Mutational analysis of a minibinder designed against cytochrome c

The target was cytochrome c from Pseudomonadota: MNPVPALLVGTLLLGDAARADDVTYRQDIRPLWEQKCMACHGEGSPYLAEFDENKDKYKALNRGPRMDTYANLVTFVGWPDSGALMRRLDDGRHTKDGEPGNMYQHLGADERERQENLALFKAWVGEKGWVLKRFDELTRKELGRMRVAE

The starting design was a 91-residue minibinder: MRIFRYRDEEDGLSIEYDAERGDFDLEASERVDNSALFIALLAFRRMKEELGISEEEEEKVAESFAEMFPEELFRKFGLDRKKYLKLFRKL

Predicted starting complex, target first:
Amino acid sequence: MNPVPALLVGTLLLGDAARADDVTYRQDIRPLWEQKCMACHGEGSPYLAEFDENKDKYKALNRGPRMDTYANLVTFVGWPDSGALMRRLDDGRHTKDGEPGNMYQHLGADERERQENLALFKAWVGEKGWVLKRFDELTRKELGRMRVAE
Amino acid sequence: MRIFRYRDEEDGLSIEYDAERGDFDLEASERVDNSALFIALLAFRRMKEELGISEEEEEKVAESFAEMFPEELFRKFGLDRKKYLKLFRKL
């Protein structure tokens, strides 16, 4: 009887499982952002404060707020613009009117690709943290469930 | 030694806390002012998990995080330092 092989296998599986199961910004979300979002939310776009002060100007240029770093992206997940990412990317499953968010179409060229990329965002935020509420409606438990691993 | 470190060089944001010395260091560039408040909440959550901070320590650390930001930043978002501190107590 050899107990060592069981412990050794468990140790290896734990290490691999922990890394394989984690969706992070740097490994998963950043590459996706560069492919699908960077044109309107990247280096040529203003940070949120400037965007809010000049919305008509930037919207006319097809520019949104700059979100091309971890720090700036999570602004639209948890606070201050709570739920904005989720409202814009949702496929309609969680929206009040059942319609997709206005950025869902940018997740892919067909429905399969859009759903695959939406699943990455949902895993990153955390399935239980995927809430569309604004900050004044957001509960402390909902906020605490947002993973957003870097 | 129980040291928590967070660094985001792209945005010039760094947080360091030495739990045994009580030394706290925050650096943030102006371009991340909007995100710094939420990142501080996320860093606080990570710090609790990594360092095992007691409930008594949590309140003092949260106050230190909140005091590092100018009141003018909170006002941009309809907040004050007291309302921001309530978010830490939720984590």
């Amino acid at each position: 009887m050899n107990p060592v092989p069981a412990l050794l296998v468990g140790t290896l599986l734990l290490g691999d499982a922990a890394r394989a199961d984690d969706v992070t910004y740097r490994q998963d979300i950043r590459p996706l952002w560069e492919q699908k979002c960077m044109a309107c939310h990247g280096e040529g776009s203003p940070y949120l404060a400037e965007f809010d002060e000049n919305k008509d100007k930037y919207k006319a240029l097809n520019r949104g707020p700059r979100m091309d770093t971890y720090a700036n992206l999570v602004t639209f997940v948890g606070w201050p613009d709570s739920g904005a990412l989720m409202r814009r990317l949702d496929d309609g499953r969680h929206t009040k009117d059942g319609e997709p968010g206005n950025m869902y179409q940018h997740l892919g060229a067909d429905e399969r690709e859009r759903q695959e990329n939406l699943a990455l965002f949902k895993a990153w935020v955390g399935e239980k943290g995927w809430v569309l509420k604004r900050f004044d409606e957001l509960t402390r438990k909902e906020l605490g469930r947002m993973r957003v691993a870097e | 030694m129980r040291i928590f470190r967070y660094r985001d060089e792209e945005d010039g944001l760094s947080i360091e806390y030495d739990a045994e010395r009580g030394d706290f260091d925050l650096e943030a560039s102006e371009r991340v002012d909007n995100s710094a408040l939420f990142i501080a909440l996320l860093a606080f959550r990570r710090m609790k998990e990594e360092l095992g901070i007691s409930e008594e320590e949590e309140e003092k650390v949260a106050e230190s995080f909140a005091e590092m930001f100018p009141e003018e930043l909170f006002r941009k978002f309809g907040l004050d330092r007291k309302k921001y501190l309530k978010l830490f107590r939720k984590l």

All structures described here, and every gain, loss or absence of effect, were computed rather than measured.

The first mutant, Tyr6Trp/Ser35Glu, was a poorer predicted binder than the starting design, which remained the incumbent. Binder Tyr6 had hydrogen-bonded to target Glu150, and binder Ser35 to the backbone of target Ala71. The larger replacements may not have fitted these sites, but the mutant could not be placed reliably on the target.

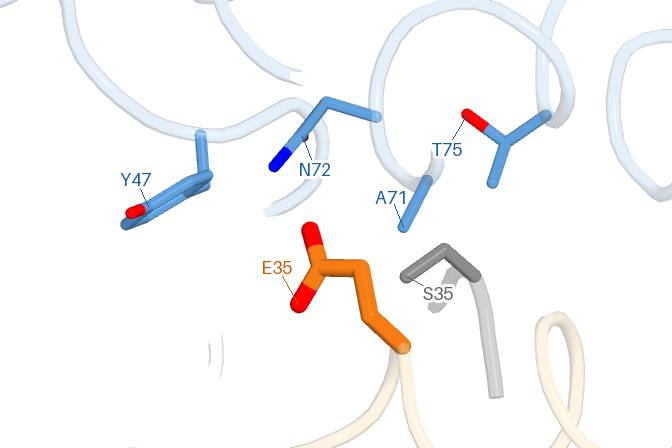
Ser35Glu beside target Ala71, Asn72 and Thr75, with the old side chain gray, the new one orange and target residues blue. Only one of the repeated predictions is pictured each time, with dashes for its possible hydrogen bonds; the text goes by what most predictions agree on, which may be fewer bonds.

Asp8Asn/Phe77Tyr/Tyr84Arg/Arg89Gln was computed to be favorable and became the incumbent. Binder Asp8, on the first strand, had lain near the negative charge of target Glu150, whereas asparagine hydrogen-bonded to target Glu150 and Arg26. Relief of repulsion plausibly contributed, although no mutation was isolated. Binder position 77 lost its packing against target Trp79 and Pro80, while binder Glu58 gained a salt bridge to target Arg140.

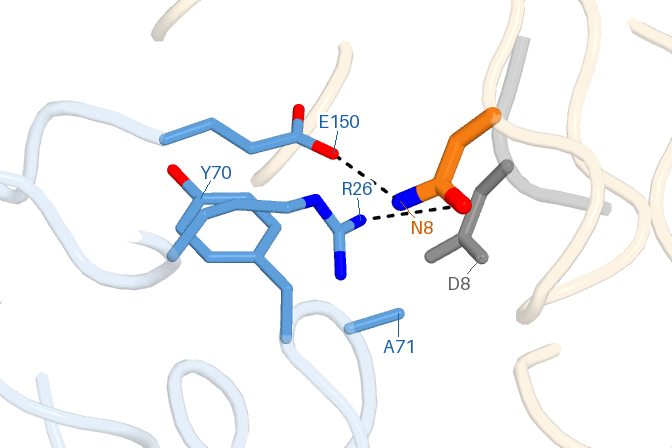
Asp8Asn with target Arg26 and Glu150.

Arg31Gln/Leu37Lys was computed to be roughly neutral and was not retained. Binder Gln31 still lay against target Tyr47, and position 37 in the first helix traded target Trp79 for Phe135. Added packing along that helix may have offset hydrogen bonds lost to the target backbone.

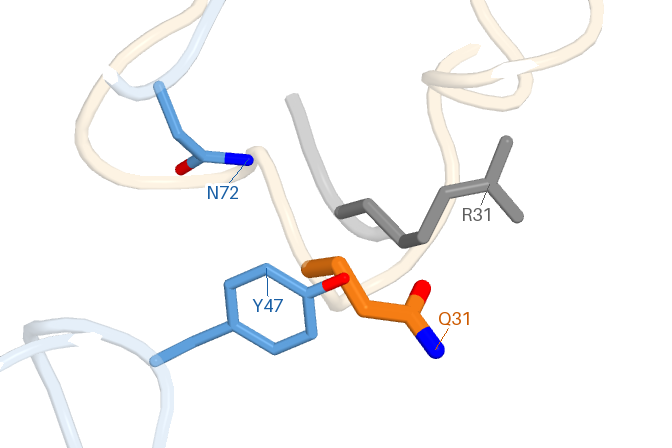
Arg31Gln with target Tyr47 and Asn72.

Tyr6Arg/Asp11Gln gave a far poorer predicted binder. In the incumbent, Tyr6 hydrogen-bonded to target Glu150, and the loop residue Asp11 to target Thr69 and the backbone of Ala71. These bonds may require particular side-chain shapes, but without a dependable model of the mutant complex the cause remained uncertain.

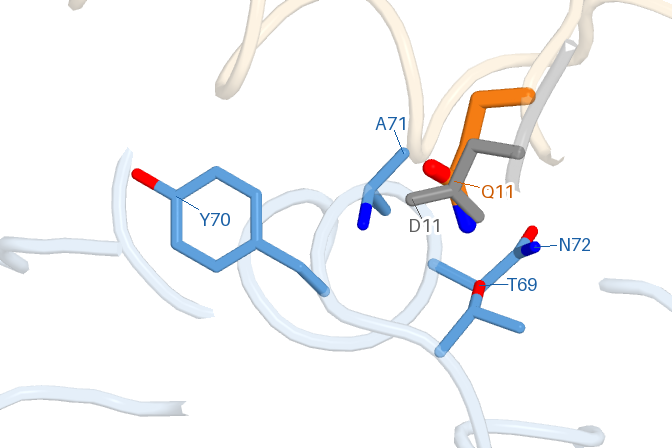
Asp11Gln laid onto the incumbent's pose, with target Thr69, Ala71 and Asn72.

The mutant Tyr77His/Arg84Tyr/Gln89Lys/Leu91Tyr was a better predicted binder and was carried forward. The binder's terminal Leu91 had only grazed target Arg140; tyrosine packed against it and hydrogen-bonded to the backbone of target Arg140 and Lys141. A ring bearing a hydroxyl can serve both roles, and was the likeliest contributor, since the other new residues made no persistent target contact.

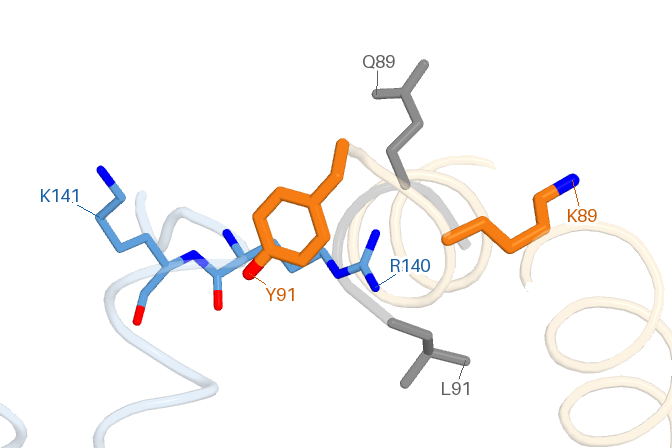
Leu91Tyr and Gln89Lys with target Arg140 and Lys141, the old binder laid onto the new pose.

Ala36Val/Phe38Ala was computed to be strongly favorable and replaced the incumbent. Binder Phe38, in the first helix, had contacted a largely nonpolar target patch including Val74, Trp79, Leu143 and Val148, of which alanine retained only Trp79. The binder shifted, bringing its Leu41 and Leu87 onto target Trp79. Removing the ring may have let the helices settle better, although binder Val36, which had no stable target contact, could have acted indirectly.

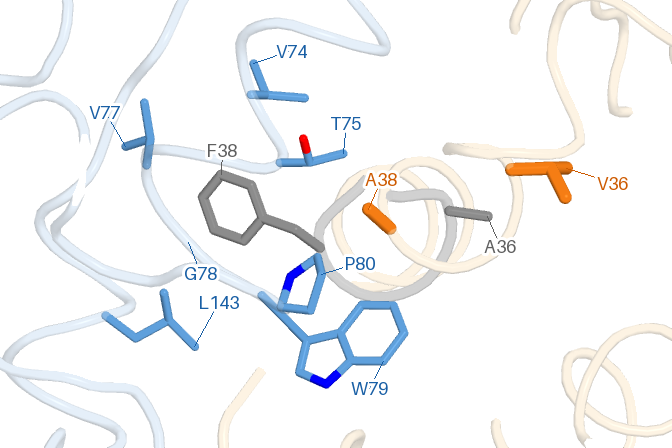
Phe38Ala and Ala36Val with target Val74, Trp79 and Leu143.

Leu42Val/Lys90Trp was a much poorer predicted binder. Binder Leu42 had rested on target Val74 and Val148, whereas the shorter valine scarcely reached the target. In the binder's fourth helix, Trp90 packed more broadly than lysine but gave up hydrogen bonds to the backbone of target Phe135 and Leu138. The salt bridge to target Arg140 also disappeared.

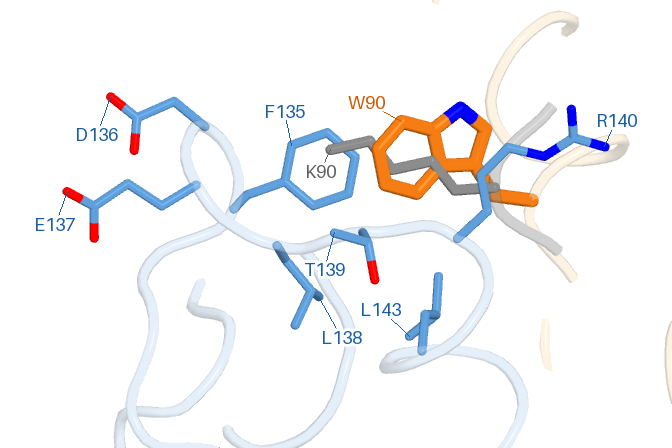
Lys90Trp with target Phe135, Leu138 and Arg140.

Ile39Leu/Lys48Met/Leu87Lys/Tyr91Trp was computed to be strongly unfavorable. In a shifted pose, binder Lys87 bonded to the target backbone but lost leucine's contact with target Trp79, and position 91 left target Phe135 and Leu143 for Arg140. Binder Leu39 kept the same partners. Lost nonpolar packing may have outweighed the removal of binder Lys48's charge from beside target Arg140.

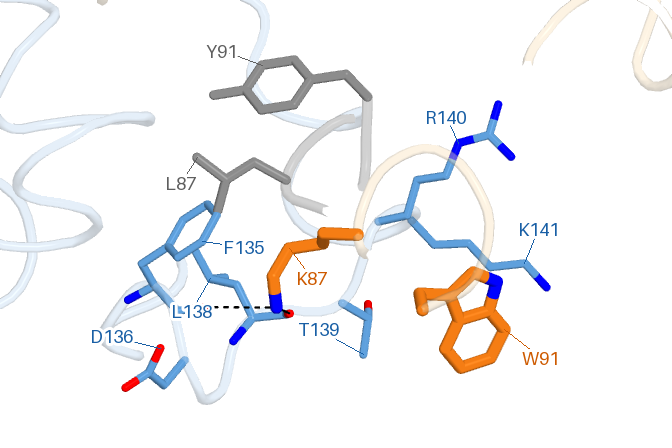
Leu87Lys and Tyr91Trp with target Phe135, Leu138 and Arg140, the old binder laid onto the new pose.

For Leu37Tyr/Lys90Arg, the computed effect was unfavorable. Binder Tyr37 maintained contact with target Trp79, but binder Arg90 kept the backbone hydrogen bond only to target Leu138, losing that to Phe135. The salt bridge to target Arg140 was lost too. Positive charge alone thus seemed insufficient to reproduce lysine's contacts.

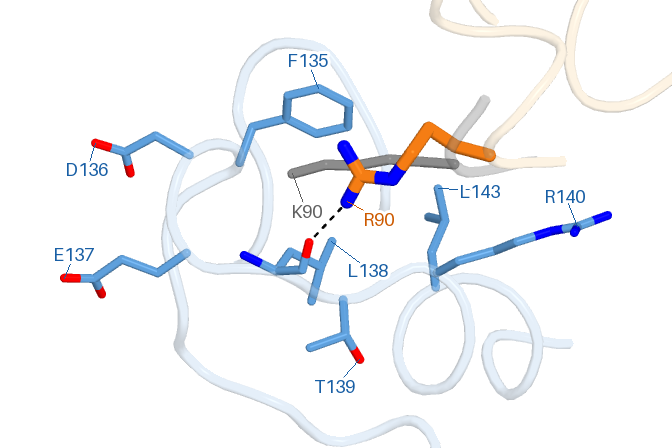
Lys90Arg with target Phe135, Leu138 and Arg140.

Ala38Val/Arg45Asn produced a far poorer predicted binder. Binder Arg45 had reached the backbone of target Leu143 and Met146, forming hydrogen bonds that the short asparagine lacked. Binder position 38 moved from target Trp79 to Thr75 and Phe135, and binder Leu37 and Leu41 also left the tryptophan. Either mutation could have displaced the helix.

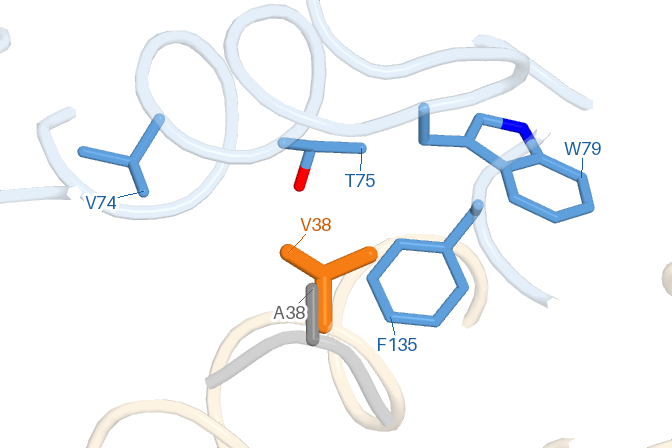
Ala38Val with target Thr75, Trp79 and Phe135, the old binder laid onto the new pose.

Glu10Arg/Lys48Ser/Leu87Tyr/Lys90Val was computed to be highly unfavorable. Binder Glu10 had formed salt bridges with target Arg26 and Arg30, so charge reversal probably introduced repulsion, and valine could not supply the side-chain hydrogen bonds of binder Lys90. No trustworthy pose was available to check either explanation.

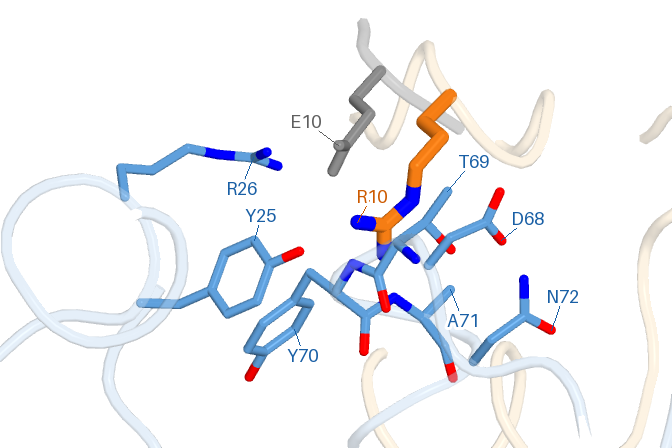
Glu10Arg laid onto the incumbent's pose, with target Tyr25, Arg26 and Thr69.

Asn8Ser/Leu73Thr yielded a better predicted binder, which became the incumbent. Binder Ser8 only brushed target Arg26 and Glu150, to which asparagine had hydrogen-bonded, suggesting that those bonds were dispensable. Binder position 73 made no lasting target contact before or after. Binder Tyr91 gained packing against target Trp79, but contacts at the mutated sites did not explain the improvement.

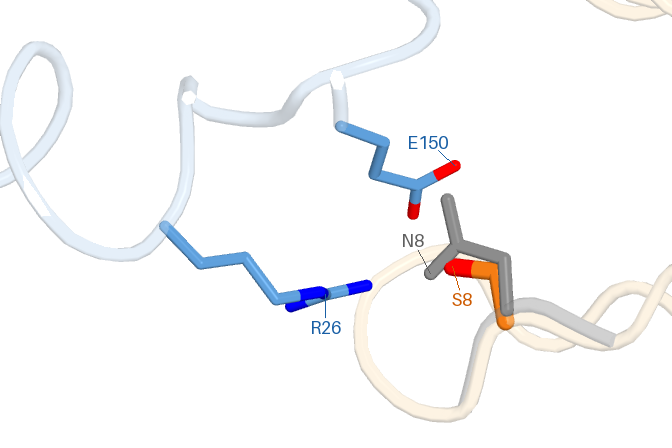
Asn8Ser with target Arg26 and Glu150, the old binder laid onto the new pose.

Glu9Ala/Val32Ile/Leu42Ile/Glu58Asp was computed to be unfavorable. On the binder, Asp58 preserved the salt bridge to target Arg140, Ile32 added packing against target Ala71, and position 9 stayed out of the interface. Binder Ile42 retained target Val74 but lost Val148, so altered branching there was a possible cause.

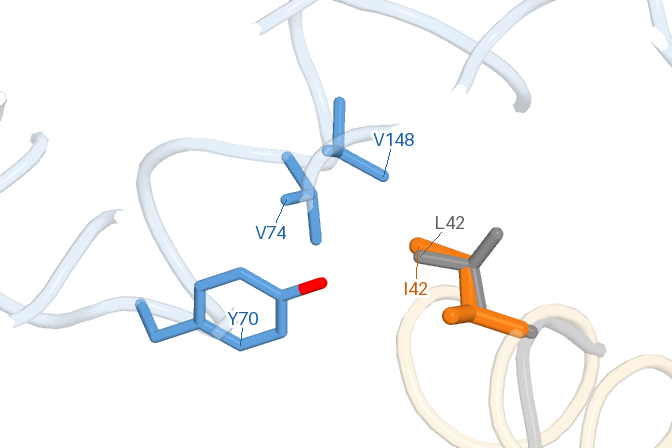
Leu42Ile with target Tyr70, Val74 and Val148.

The mutant Asp11Tyr/Lys90Gln was a poorer predicted binder. Binder Tyr11 still touched target Ala71, and binder Gln90 target Phe135, but neither reproduced its predecessor's hydrogen bonds. Salt bridges to target Arg30 and Arg140 also vanished, and packing apparently did not compensate.

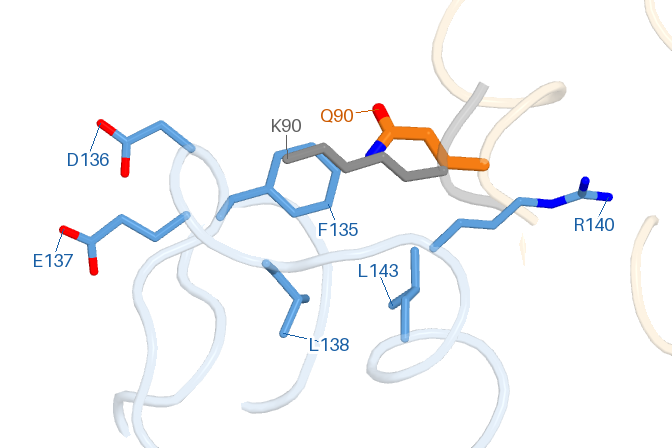
Lys90Gln with target Phe135 and Leu138.

The computed effect of Arg7Phe/Asn34Tyr/Lys90Trp/Tyr91Phe was unfavorable. Lacking the hydroxyl, binder Phe91 lost the hydrogen bond to the backbone of target Trp79 and touched only target Leu143. Binder Trp90 again exchanged hydrogen bonds for packing, and either loss could have mattered. Binder position 34 moved from target Tyr47 to Leu48 and Ala49, while position 7 remained uninvolved at the interface.

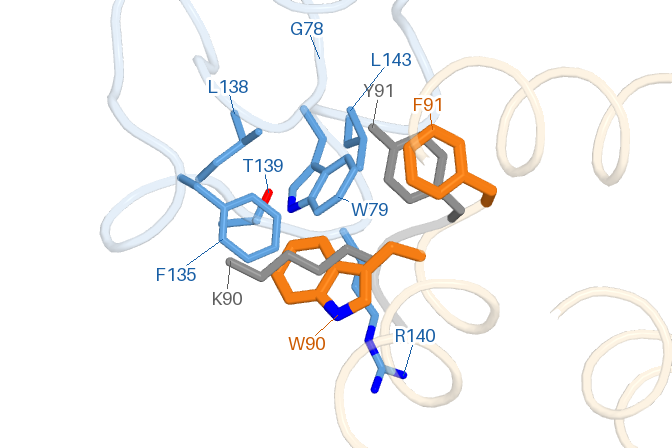
Lys90Trp and Tyr91Phe with target Trp79, Phe135 and Leu143.

Arg31Asp/Val32Ala/Glu58Met/Leu87Asn gave a much poorer predicted binder. Binder positions 31 and 32 lost marginal contacts, and Met58 could not form the salt bridge to target Arg140, although binder Glu55 took over that role. Binder Asn87 remained against target Trp79 and Phe135, where a polar amide was probably less suitable than leucine.

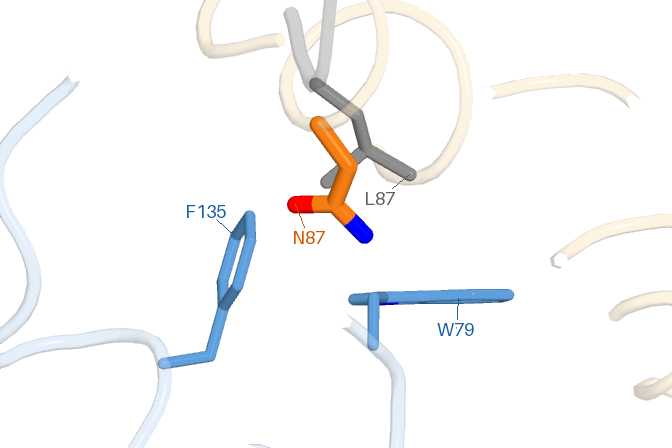
Leu87Asn with target Trp79 and Phe135.

Leu42Ile/Leu87Gln was computed to be strongly unfavorable. Binder Ile42 again lost target Val148, while binder Gln87 kept its aromatic neighbors and added hydrogen bonds to the backbone of target Phe135 and Leu138. The pose shifted, and binder Glu10 lost its salt bridge to target Arg30. The new bonds seemingly could not repay these losses.

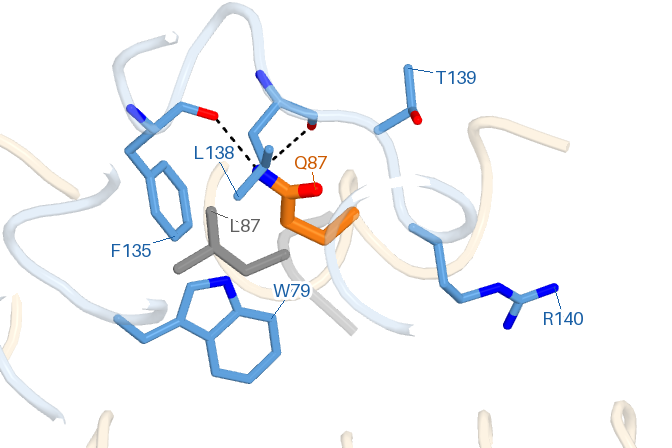
Leu87Gln with target Trp79, Phe135 and Leu138, the old binder laid onto the new pose.

Glu10Pro/Arg45Phe was a far poorer predicted binder. Binder Glu10 had made polar contacts with target Tyr25, Arg30 and the Tyr70 backbone, and binder Arg45 with the backbone of target Leu143 and Met146. Neither new side chain could make such bonds, a plausible explanation, although the mutant's placement was uncertain.

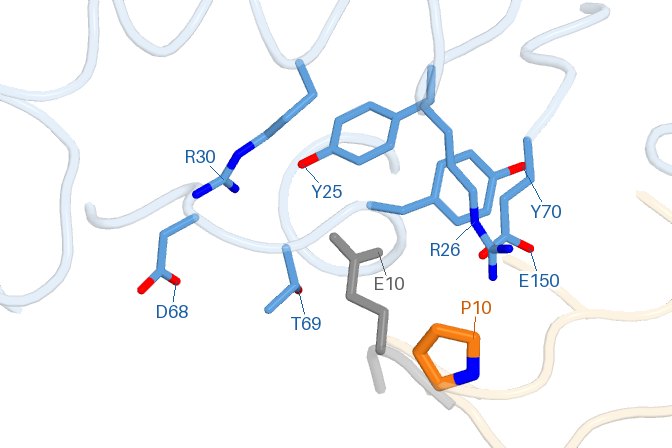
Glu10Pro with target Tyr25, Arg30 and Tyr70.

The best design overall was the incumbent established by Asn8Ser/Leu73Thr. It differed from the start by Asp8Ser/Ala36Val/Phe38Ala/Leu73Thr/Phe77His/Arg89Lys/Leu91Tyr and was a far better predicted binder, with a confidently modelled interface.

Its sequence was: MRIFRYRSEEDGLSIEYDAERGDFDLEASERVDNSVLAIALLAFRRMKEELGISEEEEEKVAESFAEMFPEETFRKHGLDRKKYLKLFKKY

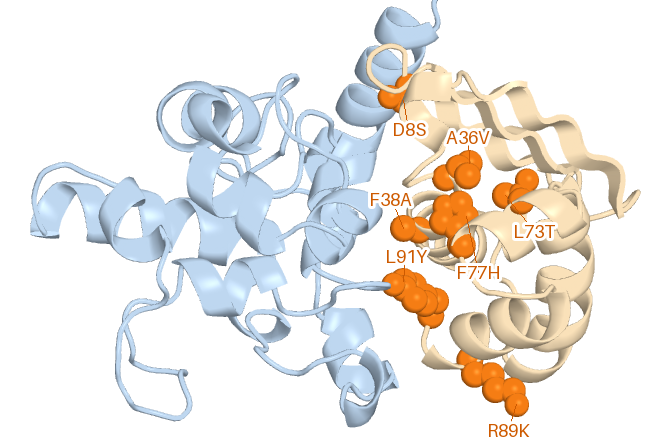
The final complex, with the target pale blue, the binder pale orange and side chains that differ from the start as orange spheres.

Because mutations always came in groups, the preferences of single positions remained inferences. The predictions favored nonpolar binder side chains around target Trp79: leucines at 37, 41, 79 and 87, with a small alanine at 38. They also favored binder Leu42, spanning target Val74 and Val148, and Tyr91, combining aromatic packing with a hydrogen bond to the target backbone.

Around this core, the favored binder had Tyr6 and an uncharged residue 8 near target Glu150, Glu10 facing target Arg30, Asp11 bonded to target Thr69, and Glu58 paired with target Arg140. Its long Arg45 and Lys90 side chains reached the target backbone. The predictions disfavored binders with polar residues at 87, β-branched residues at 42, or any tested replacement at 6, 10, 11, 45 or 90, even where a larger side chain offered more packing.